A binder for this site on a Pseudomonas thioredoxin family protein had to cover a mostly helical patch of leucine, methionine and tyrosine while also accommodating arginine, lysine, aspartate and glutamate. Nonpolar side chains gain from being shielded from water, whereas charged ones are costly to bury without a partner. All structures were computed rather than measured, as was every verdict on whether a mutation strengthened binding, weakened it or left it alone.

The target sequence was: MSIYCDDESFAAKVLKSTTPVLVFFTAEWCGPCKAIAPRLHMLEDLYIARFELCIVDVDISQSIVAQYSIRAMPTVILFKDGNIITRIEGADLEKIKSTLAANL

The starting design, an 80-residue minibinder, was: SEEERQRRLEGILPYYDRMIELVLAGDLDGVREALLDMIRANAEYMRPENARRIYREARRARSFSELGDALREAKDDILA

A model of the two together, with the target as the first chain:
């Protein structure tokens, strides 16, 4: 089930999660973000709780953006047990696929 | 029963595995066909009115968002 994360919820929903979390940094103005978002939602469903999708709006959650030095849109980060496993800049679905295959 | 639910889950996993590849490729038509195949193969586990409605939704879908909705509804009915 896809969830939105903000400055107040990020630690509980991402860092303390016992399920791998794919964090999707997006914005309303980001065309490539909007193009891949439905596919990421379907991937979450198809992977059947092997990971969760967490959505961070970079225009709202500026503390998280600064903390993780988000400079490219979209950026996707896989977290596992509170640790960054892979950081992917851009709408690189092939790298997202290989990251999920290697770590789930 | 839990065993029945697990058998039904195992039955849909091949369709899920195929759909993962197709979603990553951006192949909307391929995802639609795999989902329609899954519904046809598992219709005996679905309420007939739901199977008909969800099949029609999937066949008519024009986006990954719409296919995702149909997928969730089909899974819930098959595993209910």
């Amino acid at each position: 089930m896809s969830i939105y994360c903000d400055d107040e919820s990020f630690a509980a929903k991402v860092l303390k999660s016992t399920t791998p979390v794919l964090v999707f940094f997006t914005a309303e103005w980001c065309g490539p973000c909007k193009a891949i978002a439905p596919r990421l939602h379907m991937l979450e469903d198809l992977y059947i709780a092997r990971f969760e999708l967490c959505i961070v709006d970079v225009d709202i959650s500026q503390s998280i953006v600064a903390q993780y030095s988000i400079r490219a849109m979209p950026t996707v980060i896989l977290f596992k047990d509170g640790n960054i496993i892979t950081r992917i800049e851009g709408a690189d679905l092939e790298k997202i696929k290989s990251t999920l295959a290697a770590n789930l | 029963s839990e065993e029945e639910r697990q058998r039904r889950l195992e039955g849909i996993l091949p369709y899920y595995d195929r759909m993962i590849e197709l979603v990553l490729a951006g192949d909307l038509d391929g995802v639609r066909e795999a989902l329609l195949d899954m519904i046809r193969a598992n219709a005996e586990y679905m309420r007939p009115e739901n199977a008909r409605r969800i099949y029609r939704e999937a066949r008519r879908a024009r986006s990954f968002s719409e296919l995702g909705d149909a997928l969730r509804e089909a899974k819930d009915d098959i595993l209910a």

In the starting model, the binder's first helix laid Y16, M19, I20, V23 and L24 across the patch, while V31 in helix 2 and F64, L67 and L71 in helix 4 met target M42 or L46. Salt bridges joined binder E21 to target K97 and binder R72 to target D45. Each mutation was made in the binder, starting from the best design so far.

## Design 1: L24V

L24V, in helix 1, ranked better than the starting design and was carried forward. The leucine had rested against target L43, L93 and K97. Valine kept these contacts, reached target E94 and made a backbone hydrogen bond to target R39. Elsewhere, binder I20 gained contact with target K97, while binder L67 lost its contact with target M42. The shorter side chain may have let helix 1 settle closer to the target.

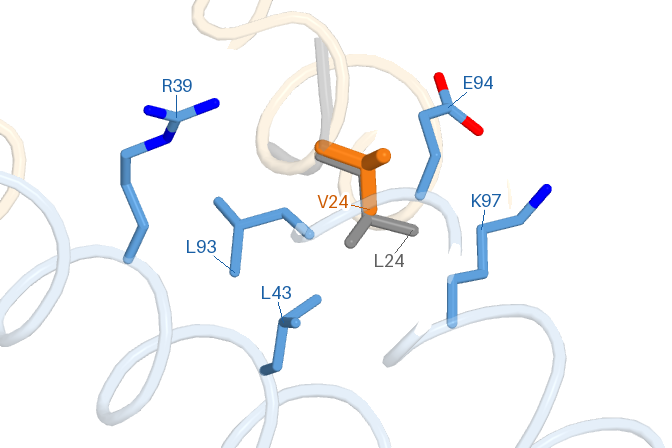
L24V is shown with the old side chain in gray, the new one in orange, and target R39, L43, L93, E94 and K97 in blue. Throughout, dashed lines are the polar contacts of just the one model drawn; the text goes by what most predictions agree on, which may be fewer bonds.

## Design 2: L28V

With L28V, in helix 2, the ranking was about the same, and the mutation was not kept. Neither leucine nor valine made lasting contact with the target, which probably explains why this conservative exchange mattered little.

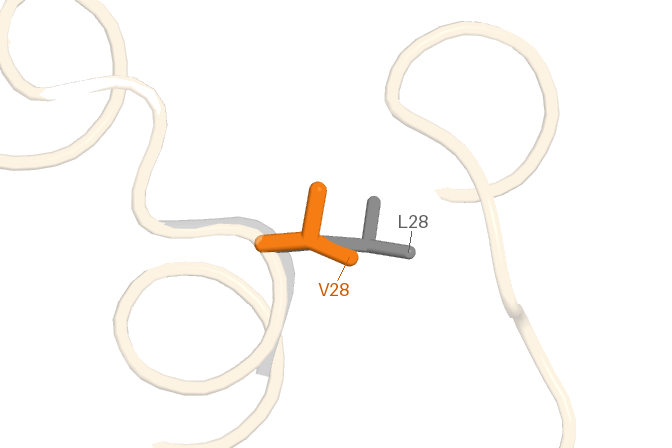
L28V is shown with no target residue near enough to be drawn.

## Design 3: K75L

K75L, in helix 4, was expected to give a weaker binder and was discarded. Lysine had no persistent target contact at this stage, whereas leucine lay against target D45. Replacing a positive charge with hydrocarbon beside a carboxylate may have removed a loose attraction and hindered hydration of the acid.

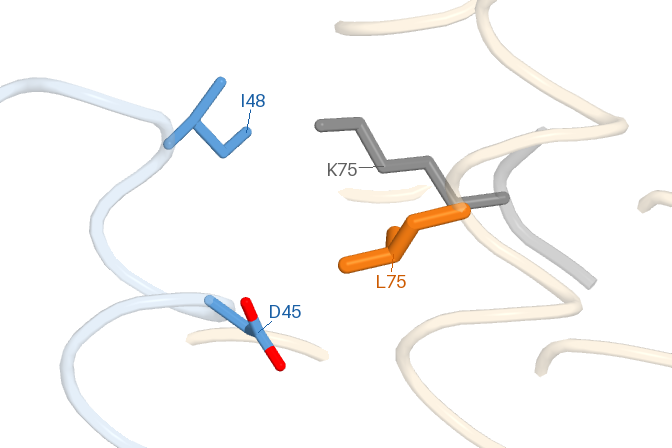
K75L is shown beside target D45 and I48.

## Design 4: G26Y

The loop mutation G26Y ranked worse than the best design so far and was dropped. Glycine had only grazed target R39; tyrosine leaned on it, and binder L67 regained target M42. These added contacts did not explain the decline. Possibly the loop after helix 1 needed a backbone shape that glycine adopts more easily.

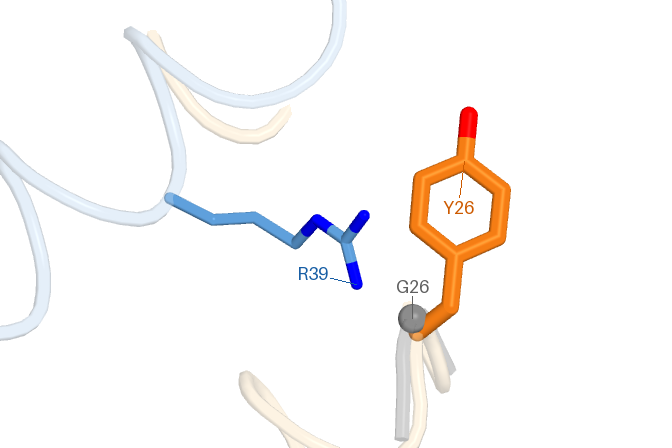
G26Y is shown next to target R39.

## Design 5: V24G

V24G produced a design expected to be a far weaker binder, so valine stayed. Glycine lost the contact with target L43 and the hydrogen bond to target R39, and merely brushed target R39, L93, E94 and K97. Although shortening leucine had helped, removing the side chain probably left the nonpolar patch uncovered, and glycine may also have loosened the helix.

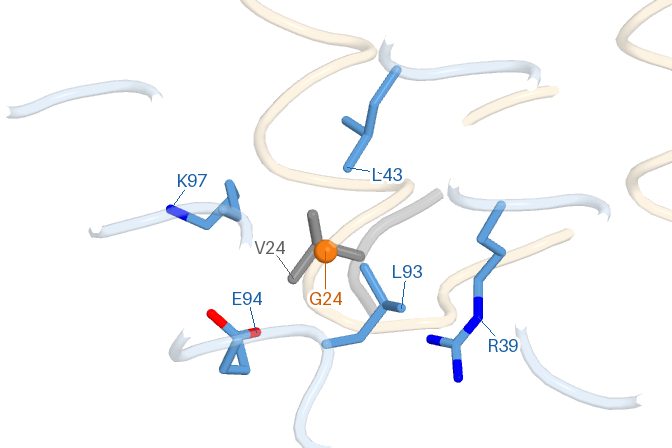
V24G is shown among target R39, L43, L93, E94 and K97.

## Design 6: E21W

Predicted binding was essentially unchanged by E21W, in helix 1, and glutamate was retained. Tryptophan still lay against target K97 but could not form the salt bridge. Either that ion pair contributed little, or contact between the ring and the lysine made up for it.

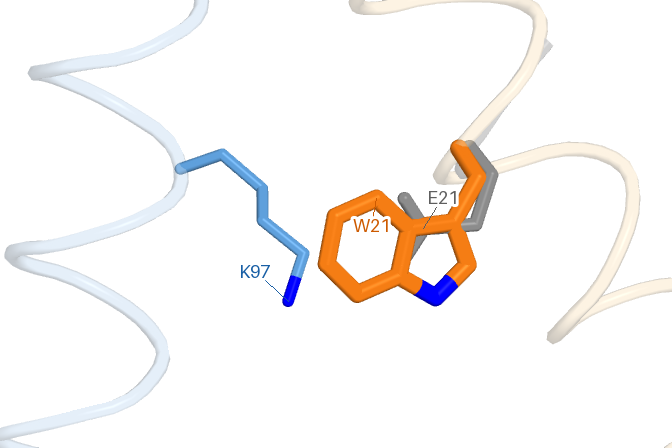
E21W is shown beside target K97.

## Design 7: V24I

V24I ranked about level with the best design so far and did not replace it. Isoleucine reproduced the contacts of valine, including the backbone hydrogen bond to target R39, while binder L67 recovered target M42 and binder I20 lost target K97. Valine and isoleucine both branch at the beta carbon, unlike leucine and glycine, so the position seemed to reward nonpolar bulk near the backbone more than smallness itself.

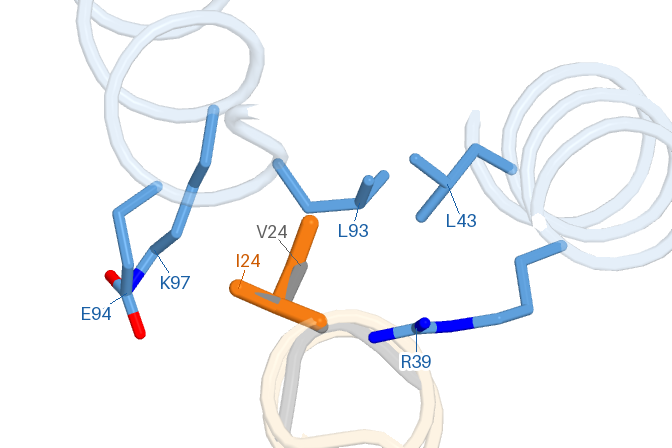
V24I is shown with target R39, L43, L93, E94 and K97.

## Design 8: F64T

The design carrying F64T, in helix 4, ranked worse and was set aside. Threonine touched target P38, R39 and M42, just as phenylalanine had, so no lost partner accounted for the result. A small, partly polar side chain presumably covered those residues less fully than a broad ring.

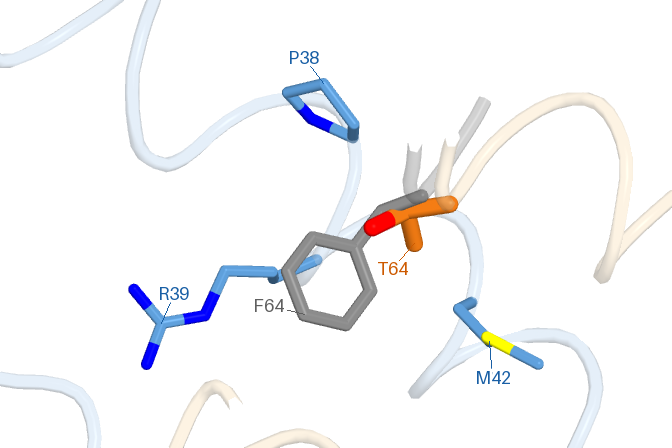
F64T is shown against target P38, R39 and M42.

## Design 9: I20V

I20V, in helix 1, made no appreciable difference to the ranking and was not adopted. Valine kept the contacts with target L46, Y47 and K97 but no longer reached target L43. That contact appeared dispensable, perhaps because binder V23 and V24 also covered the same leucine.

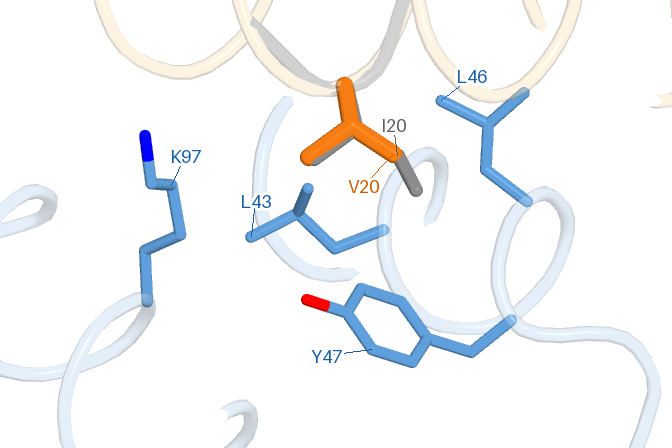
I20V is shown with target L43, L46, Y47 and K97.

## Design 10: V31K

V31K, in helix 2, ranked far worse and was rejected. Valine had sat against target M42, but the lysine variant could not be placed reliably on the target, leaving its contacts unknown. A long, charged side chain in this nonpolar setting may have disrupted the interface or the packing of the binder's own helices.

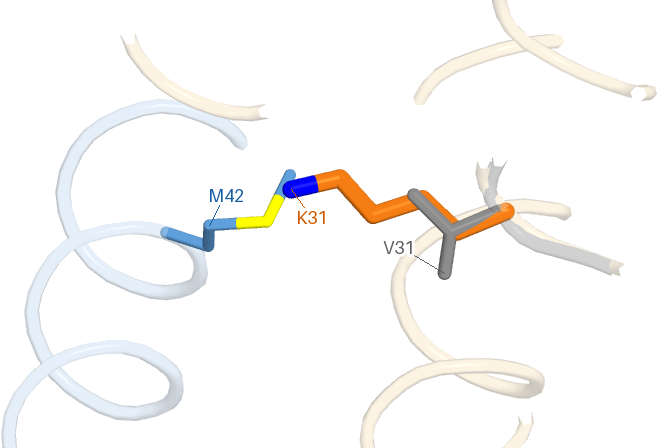
V31K is shown near target M42, with the variant laid onto the earlier design's pose.

## Design 11: V23F

A far weaker binder was expected from V23F, in helix 1, and it was not kept. Phenylalanine retained the contacts of valine with target R39, M42 and L43 and added target L46. However, binder positions 23 and 24 both lost their backbone hydrogen bonds to target R39, and V24 came away from target L43 and L93. Further along the helix, binder L9 met target I48 and binder D17 formed a salt bridge with target R50. The ring probably acted as a wedge, tilting the helix away from contacts that mattered more than those it gained.

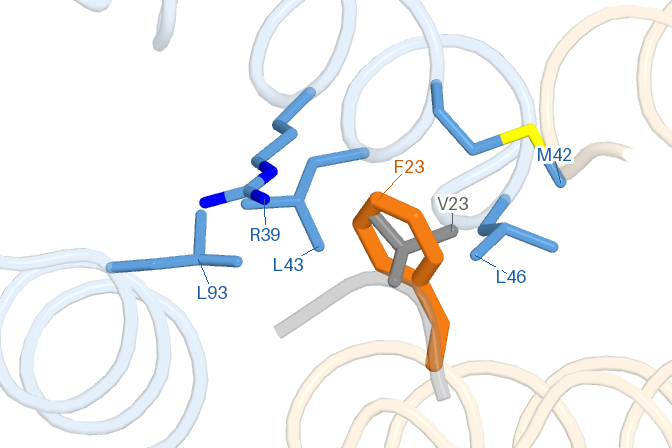
V23F is shown among target R39, M42, L43, L46 and L93.

## Design 12: Y16A

Y16A, in helix 1, was expected to give a stronger binder, and it joined L24V in the best design so far. Tyrosine had touched target L46 and I48, whereas alanine reached only the leucine. Binder L9 now contacted target I48, and binder L71 gained target M42 and D45, although binder F64 lost target P38. Removing the bulky ring may have allowed the surrounding leucines to fit more closely against the target.

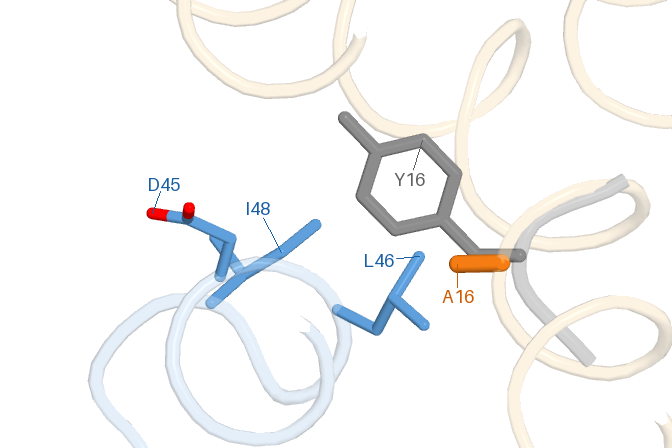
Y16A is shown beside target D45, L46 and I48.

## Design 13: L67K

With L67K, in helix 4, the design ranked far worse, and leucine was retained. The leucine had made only glancing contact with target M42, yet the lysine variant yielded no trustworthy bound arrangement. So light a contact hardly explained the loss. L67 may instead have supported the binder's nonpolar core, where a charge would be costly.

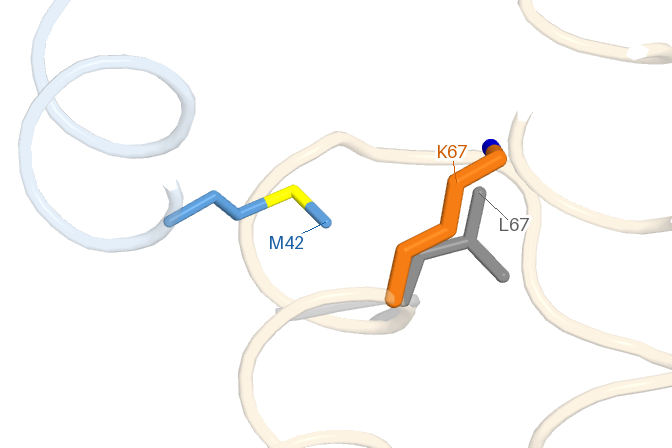
L67K is shown near target M42, with the variant superimposed on the earlier design's pose.

## Design 14: S65T

S65T, in helix 4, left predicted binding much as it was and was not carried forward. Serine had rested on target P38, which threonine scarcely reached. Meanwhile, binder F64 regained that proline and binder L67 regained target M42, so the small shifts may have offset one another.

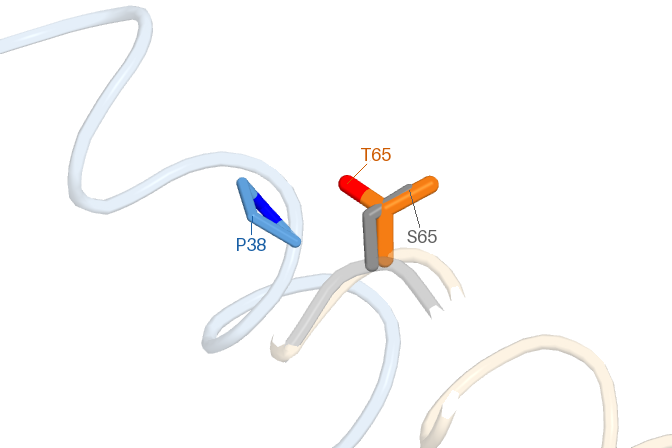
S65T is shown next to target P38.

## Design 15: F64M

F64M ranked far below the best design so far and was discarded. Phenylalanine had lain against target R39 and M42, whereas the methionine variant had no dependable placement on the target. Together with F64T, this suggested that the position needed the breadth and rigidity of a ring, which even a large nonpolar chain did not supply.

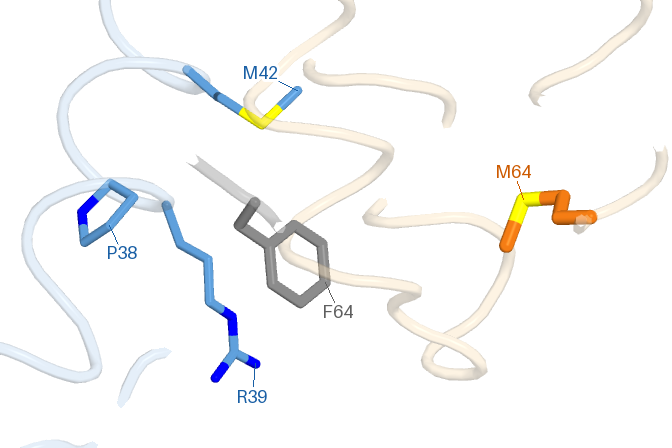
F64M is shown with target P38, R39 and M42, with the variant overlaid on the earlier design's pose.

## Design 16: E21R

The charge reversal E21R ranked about the same and was not adopted. Glutamate had lain against target K97 and formed a salt bridge with it, while arginine made only marginal contact. Since tryptophan had also been tolerated, the simplest inference was that this salt bridge added little to predicted binding.

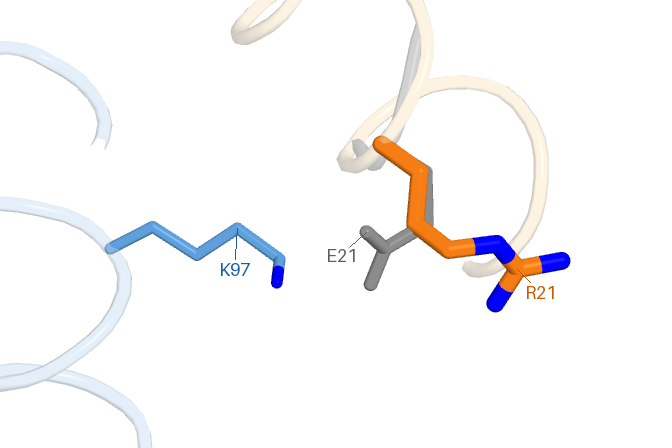
E21R is shown beside target K97.

## The final design and the target's preferences

The best design overall, L24V+Y16A, ranked far better than the start and had a confidently predicted interface. Its sequence was: SEEERQRRLEGILPYADRMIELVVAGDLDGVREALLDMIRANAEYMRPENARRIYREARRARSFSELGDALREAKDDILA

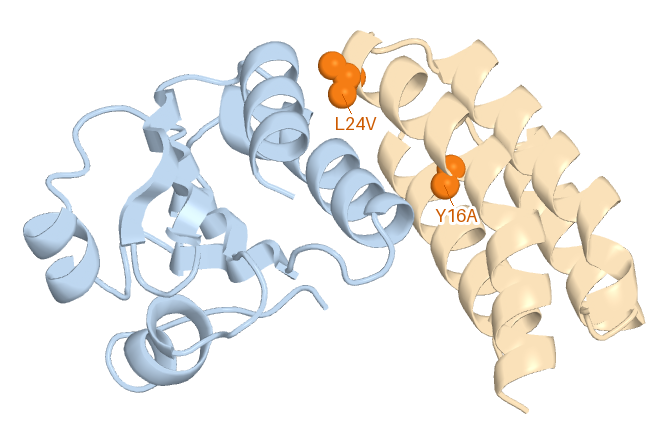
The whole final complex is shown with the target in pale blue, the binder in pale orange and the side chains changed by L24V+Y16A as orange spheres.

The predictions favored a compact nonpolar face on helix 1, with binder A16, M19, I20, V23 and V24 covering target M42, L43, L46, Y47 and L93, and binder L9 reaching target I48. On that face, alanine outranked tyrosine at 16, and valine or isoleucine served at 20 and 24. Valine suited 23, which like 24 made a backbone hydrogen bond to target R39. On helix 4, the predictions favored phenylalanine at 64 against target R39 and M42. Binder L71 spanned target M42, D45 and L46, and binder R72 and K75 lay beside target D45, the lysine forming a salt bridge in the final model. Binder positions 21, 28 and 65 tolerated the substitutions tried.

The changes to avoid in the binder, by these predictions, were lysine at 31 or 67, a bulky ring at 23 or in place of G26, glycine at 24, leucine at 75, and loss of the ring at 64. Added contacts alone did not ensure a better ranking; the target appeared to favor side chains sized to let the binder's helices lie close against it.